Fitting an antibody Fv to a putative pre-16S rRNA nuclease

How can a few antibody loops satisfy a surface where acidic, basic and nonpolar side chains lie close together? Buried charges need partners, and nonpolar patches need a close fit. That is the problem posed by this site on a putative pre-16S rRNA nuclease from the Pseudomonas syringae group. Every structure and outcome here comes from computer prediction, with nothing measured in an experiment.

Target: MAALRLLLGIDYGTKQIGVAVGQAITGQARELCTLKAQNGVPDWDKVQALINEWKPDAIVVGLPLNMDGTPSEMSARAEKFSRKLNGRFGVTVYTHDERLTTFEAKGERMARGGQKGSYRDNPVDAIAAALLLQGWLDEHPELLNV

Starting Fv: VH: DVQLQESGPSLVKPSQTLSLTCSVTGDSITRSEWSWIRKFPGNRLEYMGYVLGDDGTGYNPSLKSRISITRDTSKNQYYLDLNSVTTEDTATYYCANNGLAYWGQGTLVTVSA VL: DIVLTQSPATLSVTPGNSVSLSCRASQSIGNKLHWYQQKSHESPRLLIKAASYLASGIPSRFSGSGSGTDFTLSINSVETEDFGMYFCQQAYQLPETFGGGTKLEIK

Backbone model:
Amino acid sequence: MAALRLLLGIDYGTKQIGVAVGQAITGQARELCTLKAQNGVPDWDKVQALINEWKPDAIVVGLPLNMDGTPSEMSARAEKFSRKLNGRFGVTVYTHDERLTTFEAKGERMARGGQKGSYRDNPVDAIAAALLLQGWLDEHPELLNV
Amino acid sequence: DVQLQESGPSLVKPSQTLSLTCSVTGDSITRSEWSWIRKFPGNRLEYMGYVLGDDGTGYNPSLKSRISITRDTSKNQYYLDLNSVTTEDTATYYCANNGLAYWGQGTLVTVSA
Amino acid sequence: DIVLTQSPATLSVTPGNSVSLSCRASQSIGNKLHWYQQKSHESPRLLIKAASYLASGIPSRFSGSGSGTDFTLSINSVETEDFGMYFCQQAYQLPETFGGGTKLEIK
Repeated sequence: MAALRLLLGIDYGTKQIGVAVGQAITGQARELCTLKAQNGVPDWDKVQALINEWKPDAIVVGLPLNMDGTPSEMSARAEKFSRKLNGRFGVTVYTHDERLTTFEAKGERMARGGQKGSYRDNPVDAIAAALLLQGWLDEHPELLNV
Repeated sequence: DVQLQESGPSLVKPSQTLSLTCSVTGDSITRSEWSWIRKFPGNRLEYMGYVLGDDGTGYNPSLKSRISITRDTSKNQYYLDLNSVTTEDTATYYCANNGLAYWGQGTLVTVSA
Repeated sequence: DIVLTQSPATLSVTPGNSVSLSCRASQSIGNKLHWYQQKSHESPRLLIKAASYLASGIPSRFSGSGSGTDFTLSINSVETEDFGMYFCQQAYQLPETFGGGTKLEIK
């Protein structure tokens, strides 16, 4: 893999798309935002704006596989979305098996998302994106030493 | 060479708002997580919170009703506001980035009548 | 909040000897533990990230190990510049928390 310093994580959904950011120096992911979608189609200008701002070296898209590892309808849509990201923006896209997130870690992070108390929240989908990106980073520790 | 430098008052009266600025040189603040940490007398460190992107903050629950962390990308600065301070808020305040990999020099703030 | 307990509070050592510093978490944090050094009148300096990965520019005499709840910072052949405070920090969940520190001092 090329040297990766900054990544985006995507929790794809047909109504909401969660976005997270991960930084190589710390190996940690954080919630960033949520994008609205209409039947799985986001406002592509907003996606372009995120890519222009963050200039990610790669994007990680979660795959919500069935528990037995077989494709689900939503995982197939996520794979298609991954190909659209690569095609539209020329950014390398990895996929990540979402079954690898522990139940306790997911529950803890979602509870924290509501603690900000300001006019801005970290919506559930952005938290889910952070969890899957964190899982991917945890599986690729050699990439975080650059 | 990224450098972070805290600035602001060294003395604040109880019930007032403590306001600090972190000035960043050598890199843009638009693409990183920016944090505040404080060290109390007696060497106890406390993570206060972060700002990330335009809308992303995360605050220590013990401070959430009193703390605000903001940024101004045109000035390459980010800020700490801590409301309603007491003498228990006397500490050295640090700004830091990239998951606490780079730290400022720290600034001592004393809360005293 | 996740509590990190560092022991011992103070560790006296003759330069050239090796030491180990302990950090224990009140719950499993995987490998999301970082180690910092802070010398008098200086800012903290990152030594070890993610339990065992040496930070850029840190001498190889420093190493970290552990996962889950028990973590160790080791210094092989302590040098005079190594004296100071050492803190562990968890980055598993907000609020990130720090241990109370271990003071490494000359014997």

Numbering is sequential along each chain, and antibody residues are marked VH or VL. In the starting model, VH Glu33 and VL Glu96 form salt bridges with target Arg30, VH Arg71 with target Glu53, and VL Lys32 with target Asp138. Each mutant is built on and compared with the current lead, initially this Fv.

What does VH Gly58Arg/Tyr59Arg do in CDR-H2? Result: Predicted binding is about the same, and the lead stays. VH Arg58 gains a salt bridge with target Glu31, while VH position 59 goes from brushing target Gln115 and Lys116 to brushing Gln115 and Ser118. The cost of taking the charges out of water may offset the new pairing.

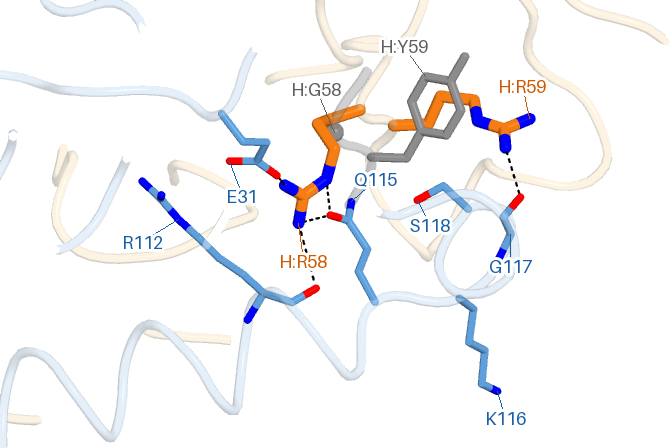
VH Gly58Arg/Tyr59Arg near target Glu31, Gln115, Lys116 and Ser118, with old side chains gray, new ones orange and target residues blue. These views use one predicted model apiece and draw its polar contacts as dashes; the text goes by what most predictions agree on, which may be fewer bonds.

How does VH Gly56Arg/Ala101Pro, in CDR-H2 and CDR-H3, compare? Result: Predicted binding is far weaker, and both mutations are dropped. VH Gly56 has no steady contact, and VH Ala101 grazes target Ile25. The mutant cannot be placed reliably, so its contacts are unknown. Either arginine's bulk or proline's backbone constraint could be responsible.

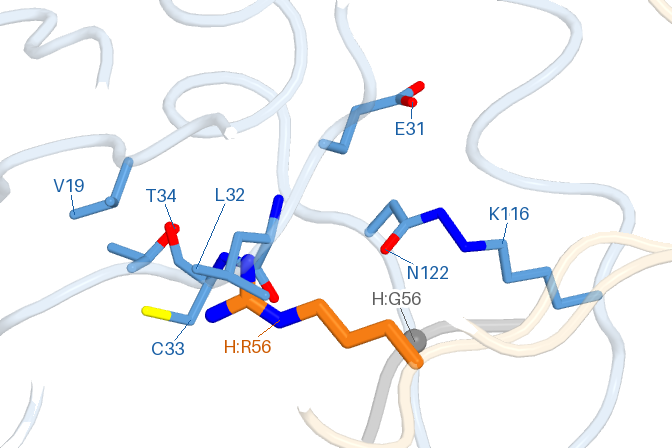
VH Gly56Arg, overlaid on the lead's pose, near target Glu31, Leu32 and Lys116.

What follows from VH Ser32Thr (CDR-H1) with VL Ala55Glu/Tyr92Leu (CDR-L2 and CDR-L3)? Result: The lead stays, as predicted binding is much weaker. Originally VH Ser32 brushes target Gln23 and Trp54, VL Tyr92 brushes target Ala105 and Arg112, and VL Ala55 has no consistent partner. Such light contacts do not explain the loss, and the mutant's pose is too uncertain to help.

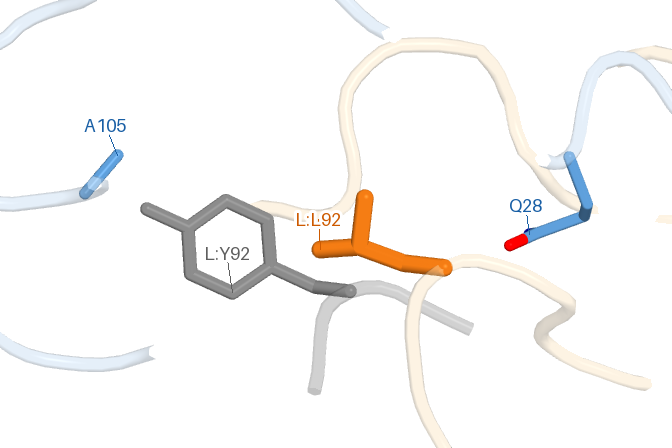
VL Tyr92Leu with target Gln28 and Ala105.

What happens with VH Tyr50Val in CDR-H2? Result: This mutation alone makes predicted binding far weaker and is discarded. The tyrosine lies against target Arg30, where an aromatic face suits arginine's flat, charged end. Valine is probably too short to replace it, and no dependable pose emerges.

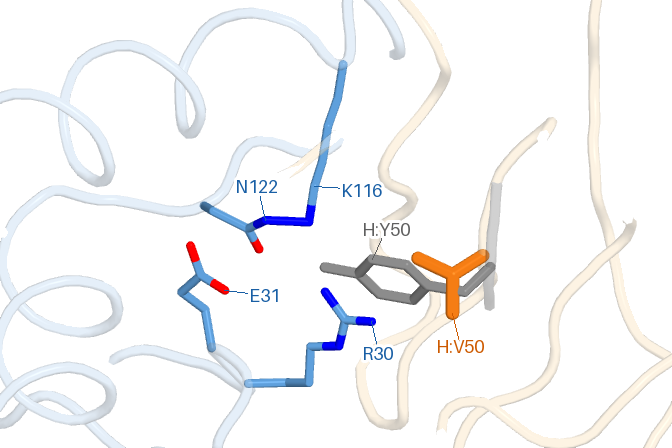
VH Tyr50Val, overlaid on the lead's pose, near target Arg30 and Glu31.

How does VH Ser32Leu with VL Lys32Phe/Leu94Asp, spanning CDR-H1, CDR-L1 and CDR-L3, fare? Result: Predicted binding is again much weaker, and none is kept. Phenylalanine cannot reproduce VL Lys32's salt bridge with target Asp138, aspartate removes the nonpolar side chain resting on target Arg112, and leucine adds bulk near target Gln23 and Trp54. With no trustworthy pose, the effects cannot be separated.

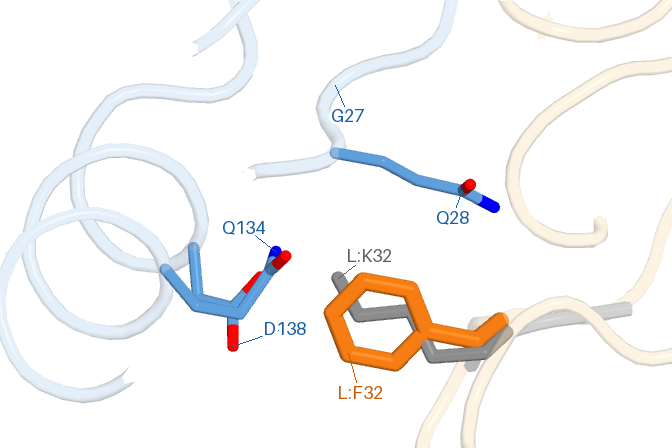
VL Lys32Phe, overlaid on the lead's pose, near target Gln134 and Asp138.

What does VH Tyr50Lys do? Result: It gives far weaker predicted binding and is set aside. The placement is uncertain, but lysine would put a positive charge where the ring meets target Arg30. Since neutral valine also does poorly, losing the tyrosine is the likelier common cause.

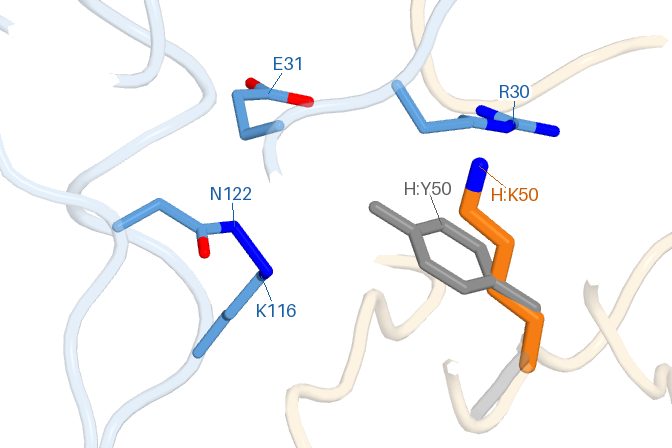
VH Tyr50Lys, overlaid on the lead's pose, near target Arg30 and Glu31.

What comes of VH Thr30Phe/Gly99Gln in CDR-H1 and CDR-H3? Result: The pair is left behind, with much weaker predicted binding. VH Thr30 lightly touches target Glu53 and Trp54, and VH Gly99 skims target Thr26. Either larger replacement might crowd the interface, though the mutant yields no reliable structure to check.

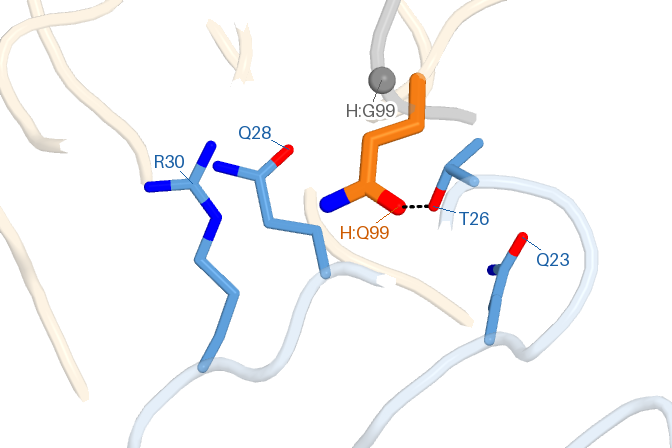
VH Gly99Gln near target Gln23, Thr26, Gln28 and Arg30.

How does VH Gly56Val affect the complex? Result: Predicted binding is stronger, and this mutant becomes the current lead. Where glycine has no steady contact, valine just reaches target Glu31 and Leu32. A compact nonpolar group suits a leucine neighbor, and its branching may also steady CDR-H2.

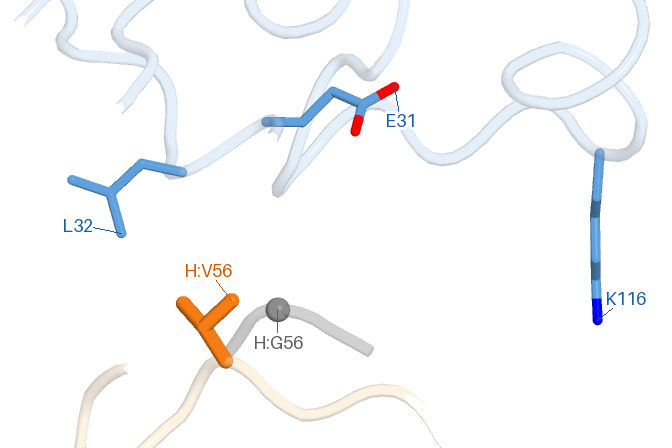
VH Gly56Val beside target Glu31 and Leu32.

And VH Val56Ser? Result: Predicted binding is far weaker, so valine stays. Serine lacks the methyl groups that could meet target Leu32, which fits a preference for nonpolar character. That light contact does not explain why serine has no credible pose when glycine has one.

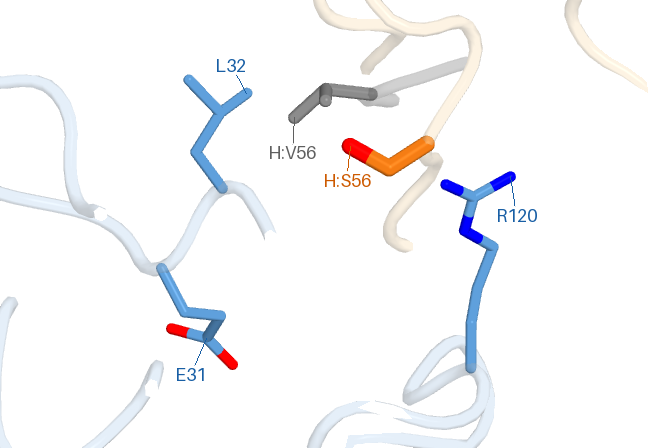
VH Val56Ser near target Glu31, Leu32 and Arg120.

What does VH Trp34Asn/Leu52Ile/Gly58Asn, in CDR-H1 and CDR-H2, do? Result: Stronger predicted binding carries all three into the current lead. VH Ile52 keeps leucine's packing on target Val21, Arg30 and Trp54 and adds Leu32. VH Asn58 newly grazes target Ser118, while VH position 34 has no steady contact before or after. Elsewhere, VH Arg31 gains a backbone hydrogen bond to target Gln23, VH Tyr102 regains its packing on target Ile25, and VL Tyr53 meets target Asn145. Better nonpolar filling is plausible, but no mutation is tested alone.

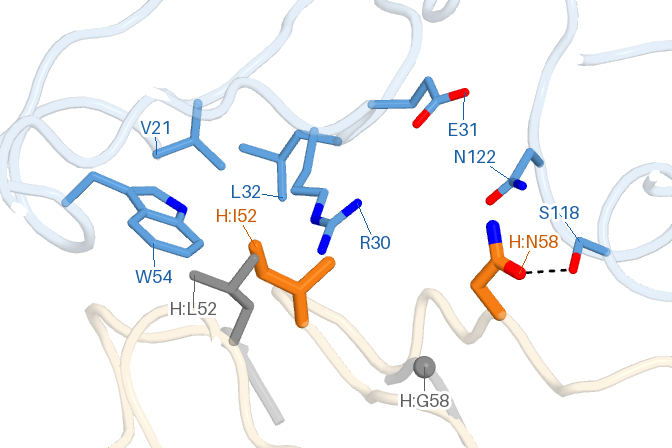
VH Leu52Ile/Gly58Asn with target Val21, Arg30, Leu32, Trp54 and Ser118.

What is the effect of VH Tyr102Phe (CDR-H3) with VL Lys32Ser? Result: Predicted binding is much weaker, and neither is retained. Phenylalanine still rests on target Ile25, but serine trades the salt bridge with target Asp138 for a hydrogen bond to target Arg109. The contacts of VH Arg31 with target Gln23 and VH Ile52 with target Leu32 also disappear. The lost ion pair is a reasonable suspect, although the missing tyrosine hydroxyl could contribute.

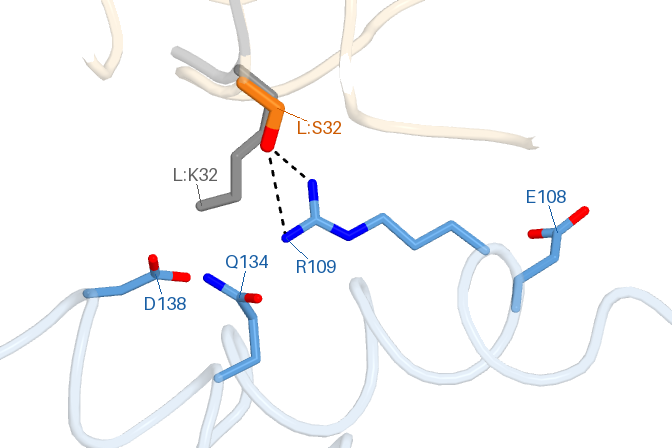
VL Lys32Ser near target Arg109 and Asp138.

How does VH Arg31Asn/Glu33Trp (CDR-H1) with VL Tyr92Thr compare? Result: The lead holds, with the mutant's predicted binding far weaker. In the lead, VH Arg31 lies against target Leu6 and Trp54 and hydrogen-bonds to the backbone of target Trp54 and Lys55. VH Glu33 packs and pairs with target Arg30, while VL Tyr92 only skims target Glu104, Gly107 and Glu108. Asparagine lacks arginine's reach and tryptophan lacks glutamate's charge. Either could matter, but the new pose is unresolved.

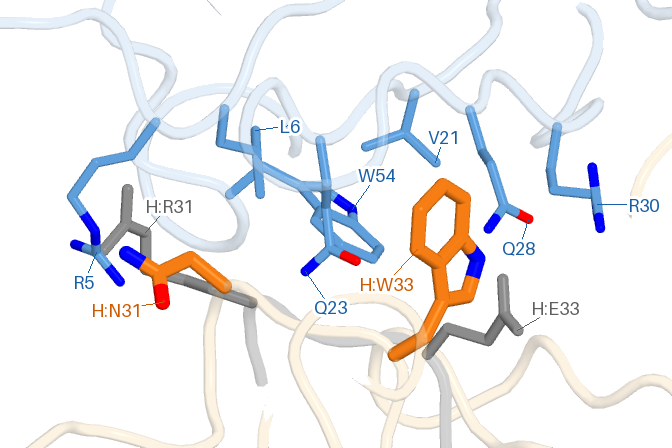
VH Arg31Asn/Glu33Trp near target Leu6, Gln23, Arg30 and Trp54.

What happens with VH Ser32Asp? Result: Predicted binding is weaker, so serine remains. Aspartate turns a light touch on target Gln23 into a hydrogen bond. However, VH Arg31 loses its backbone bond to that residue, VH Glu33 its packing on target Arg30, and VH Ile52 its contact with target Leu32. The new bond apparently comes at the expense of the surrounding fit.

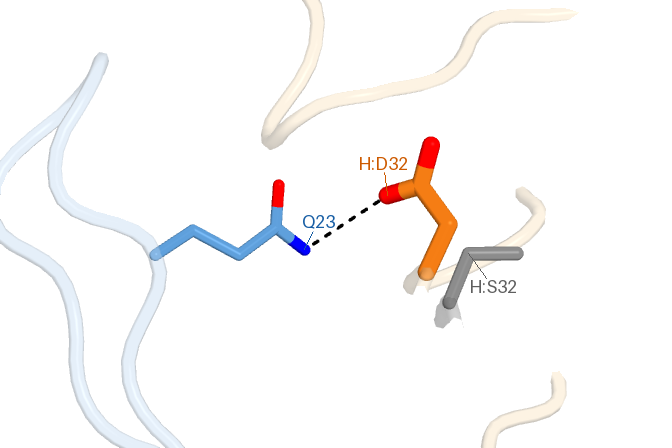
VH Ser32Asp beside target Gln23.

How does VH Arg31Lys fare? Result: Predicted binding becomes far weaker, and arginine is kept. Lysine preserves the charge but gives no convincing pose. Arginine's flat guanidinium group probably matters, since it can both lie against target Trp54 and donate hydrogen bonds to the backbone of target Trp54 and Lys55.

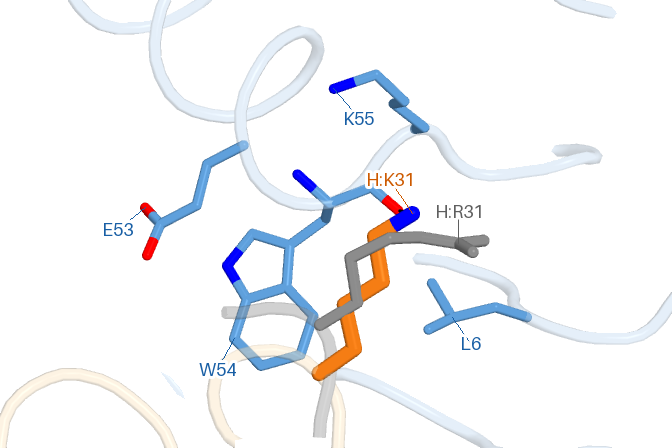
VH Arg31Lys near target Leu6, Trp54 and Lys55.

What does VH Asp54Lys/Asn98Gln, in CDR-H2 and CDR-H3, do? Result: Predicted binding is stronger, and both join the current lead. VH Asp54 sits close to the like-charged target Glu53, whereas lysine makes no steady contact. VH Gln98 keeps light contacts with target Gln23, Ile25 and Thr26 and adds Arg5. VH Asp27 gains a salt bridge with target Arg5, though VH Arg31 now lies near that positive charge too. The backbone bond to target Gln23 passes from VH Arg31 to VH Glu33. VH Ile52 loses target Leu32, and VL Lys49 loses its bond to the backbone of target Ile25. Relief of repulsion may help, but neither mutation is isolated.

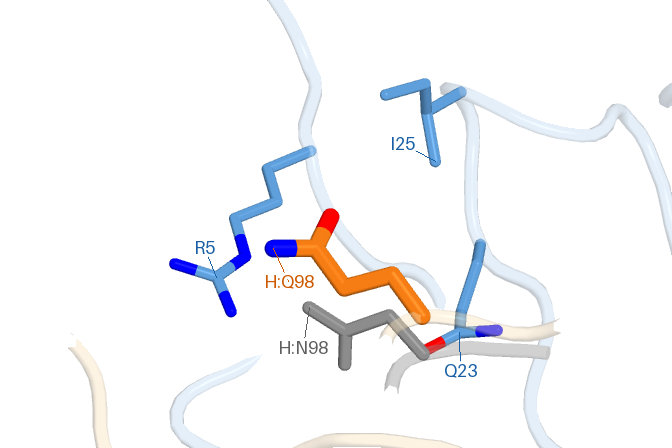
VH Asn98Gln near target Arg5, Gln23 and Ile25.

The best design overall carries VH Trp34Asn/Leu52Ile/Asp54Lys/Gly56Val/Gly58Asn/Asn98Gln, with VL unchanged. Its predicted binding is far stronger than the starting Fv's, and its interface is modelled with moderate confidence.

Final Fv: VH: DVQLQESGPSLVKPSQTLSLTCSVTGDSITRSENSWIRKFPGNRLEYMGYVIGKDVTNYNPSLKSRISITRDTSKNQYYLDLNSVTTEDTATYYCANQGLAYWGQGTLVTVSA VL: DIVLTQSPATLSVTPGNSVSLSCRASQSIGNKLHWYQQKSHESPRLLIKAASYLASGIPSRFSGSGSGTDFTLSINSVETEDFGMYFCQQAYQLPETFGGGTKLEIK

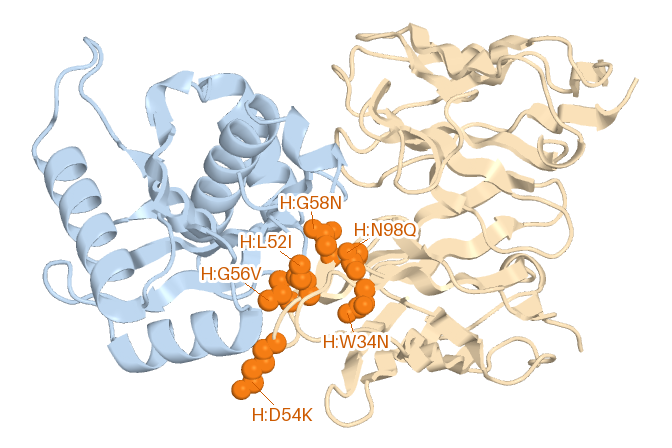
The final complex, with the target pale blue, the Fv pale orange and the side chains that differ from the start as orange spheres.

What does this target want from a binder? Around target Arg30, the predictions favor tyrosine at VH 50 and acids at VH 33 and VL 96. They favor arginine at VH 31 against target Trp54, and compact nonpolar side chains at VH 52 and 56 over target Val21, Trp54 and Leu32. The best model also pairs VL Lys32 with target Asp138, VH Arg71 with target Glu53, and VH Asp27 with target Arg5. VH Ala101, VH Tyr102 and VL Lys49 cover target Ile25, while VL Tyr53 covers target Pro141 and Leu144.

The predictions disfavor valine or lysine at VH 50, lysine at VH 31, serine at VH 56 and aspartate at VH 32. More tentatively, they argue against an acid at VH 54 and against removing VL Lys32. A new salt bridge or hydrogen bond does not by itself ensure stronger predicted binding, so judge each one together with the fit around it.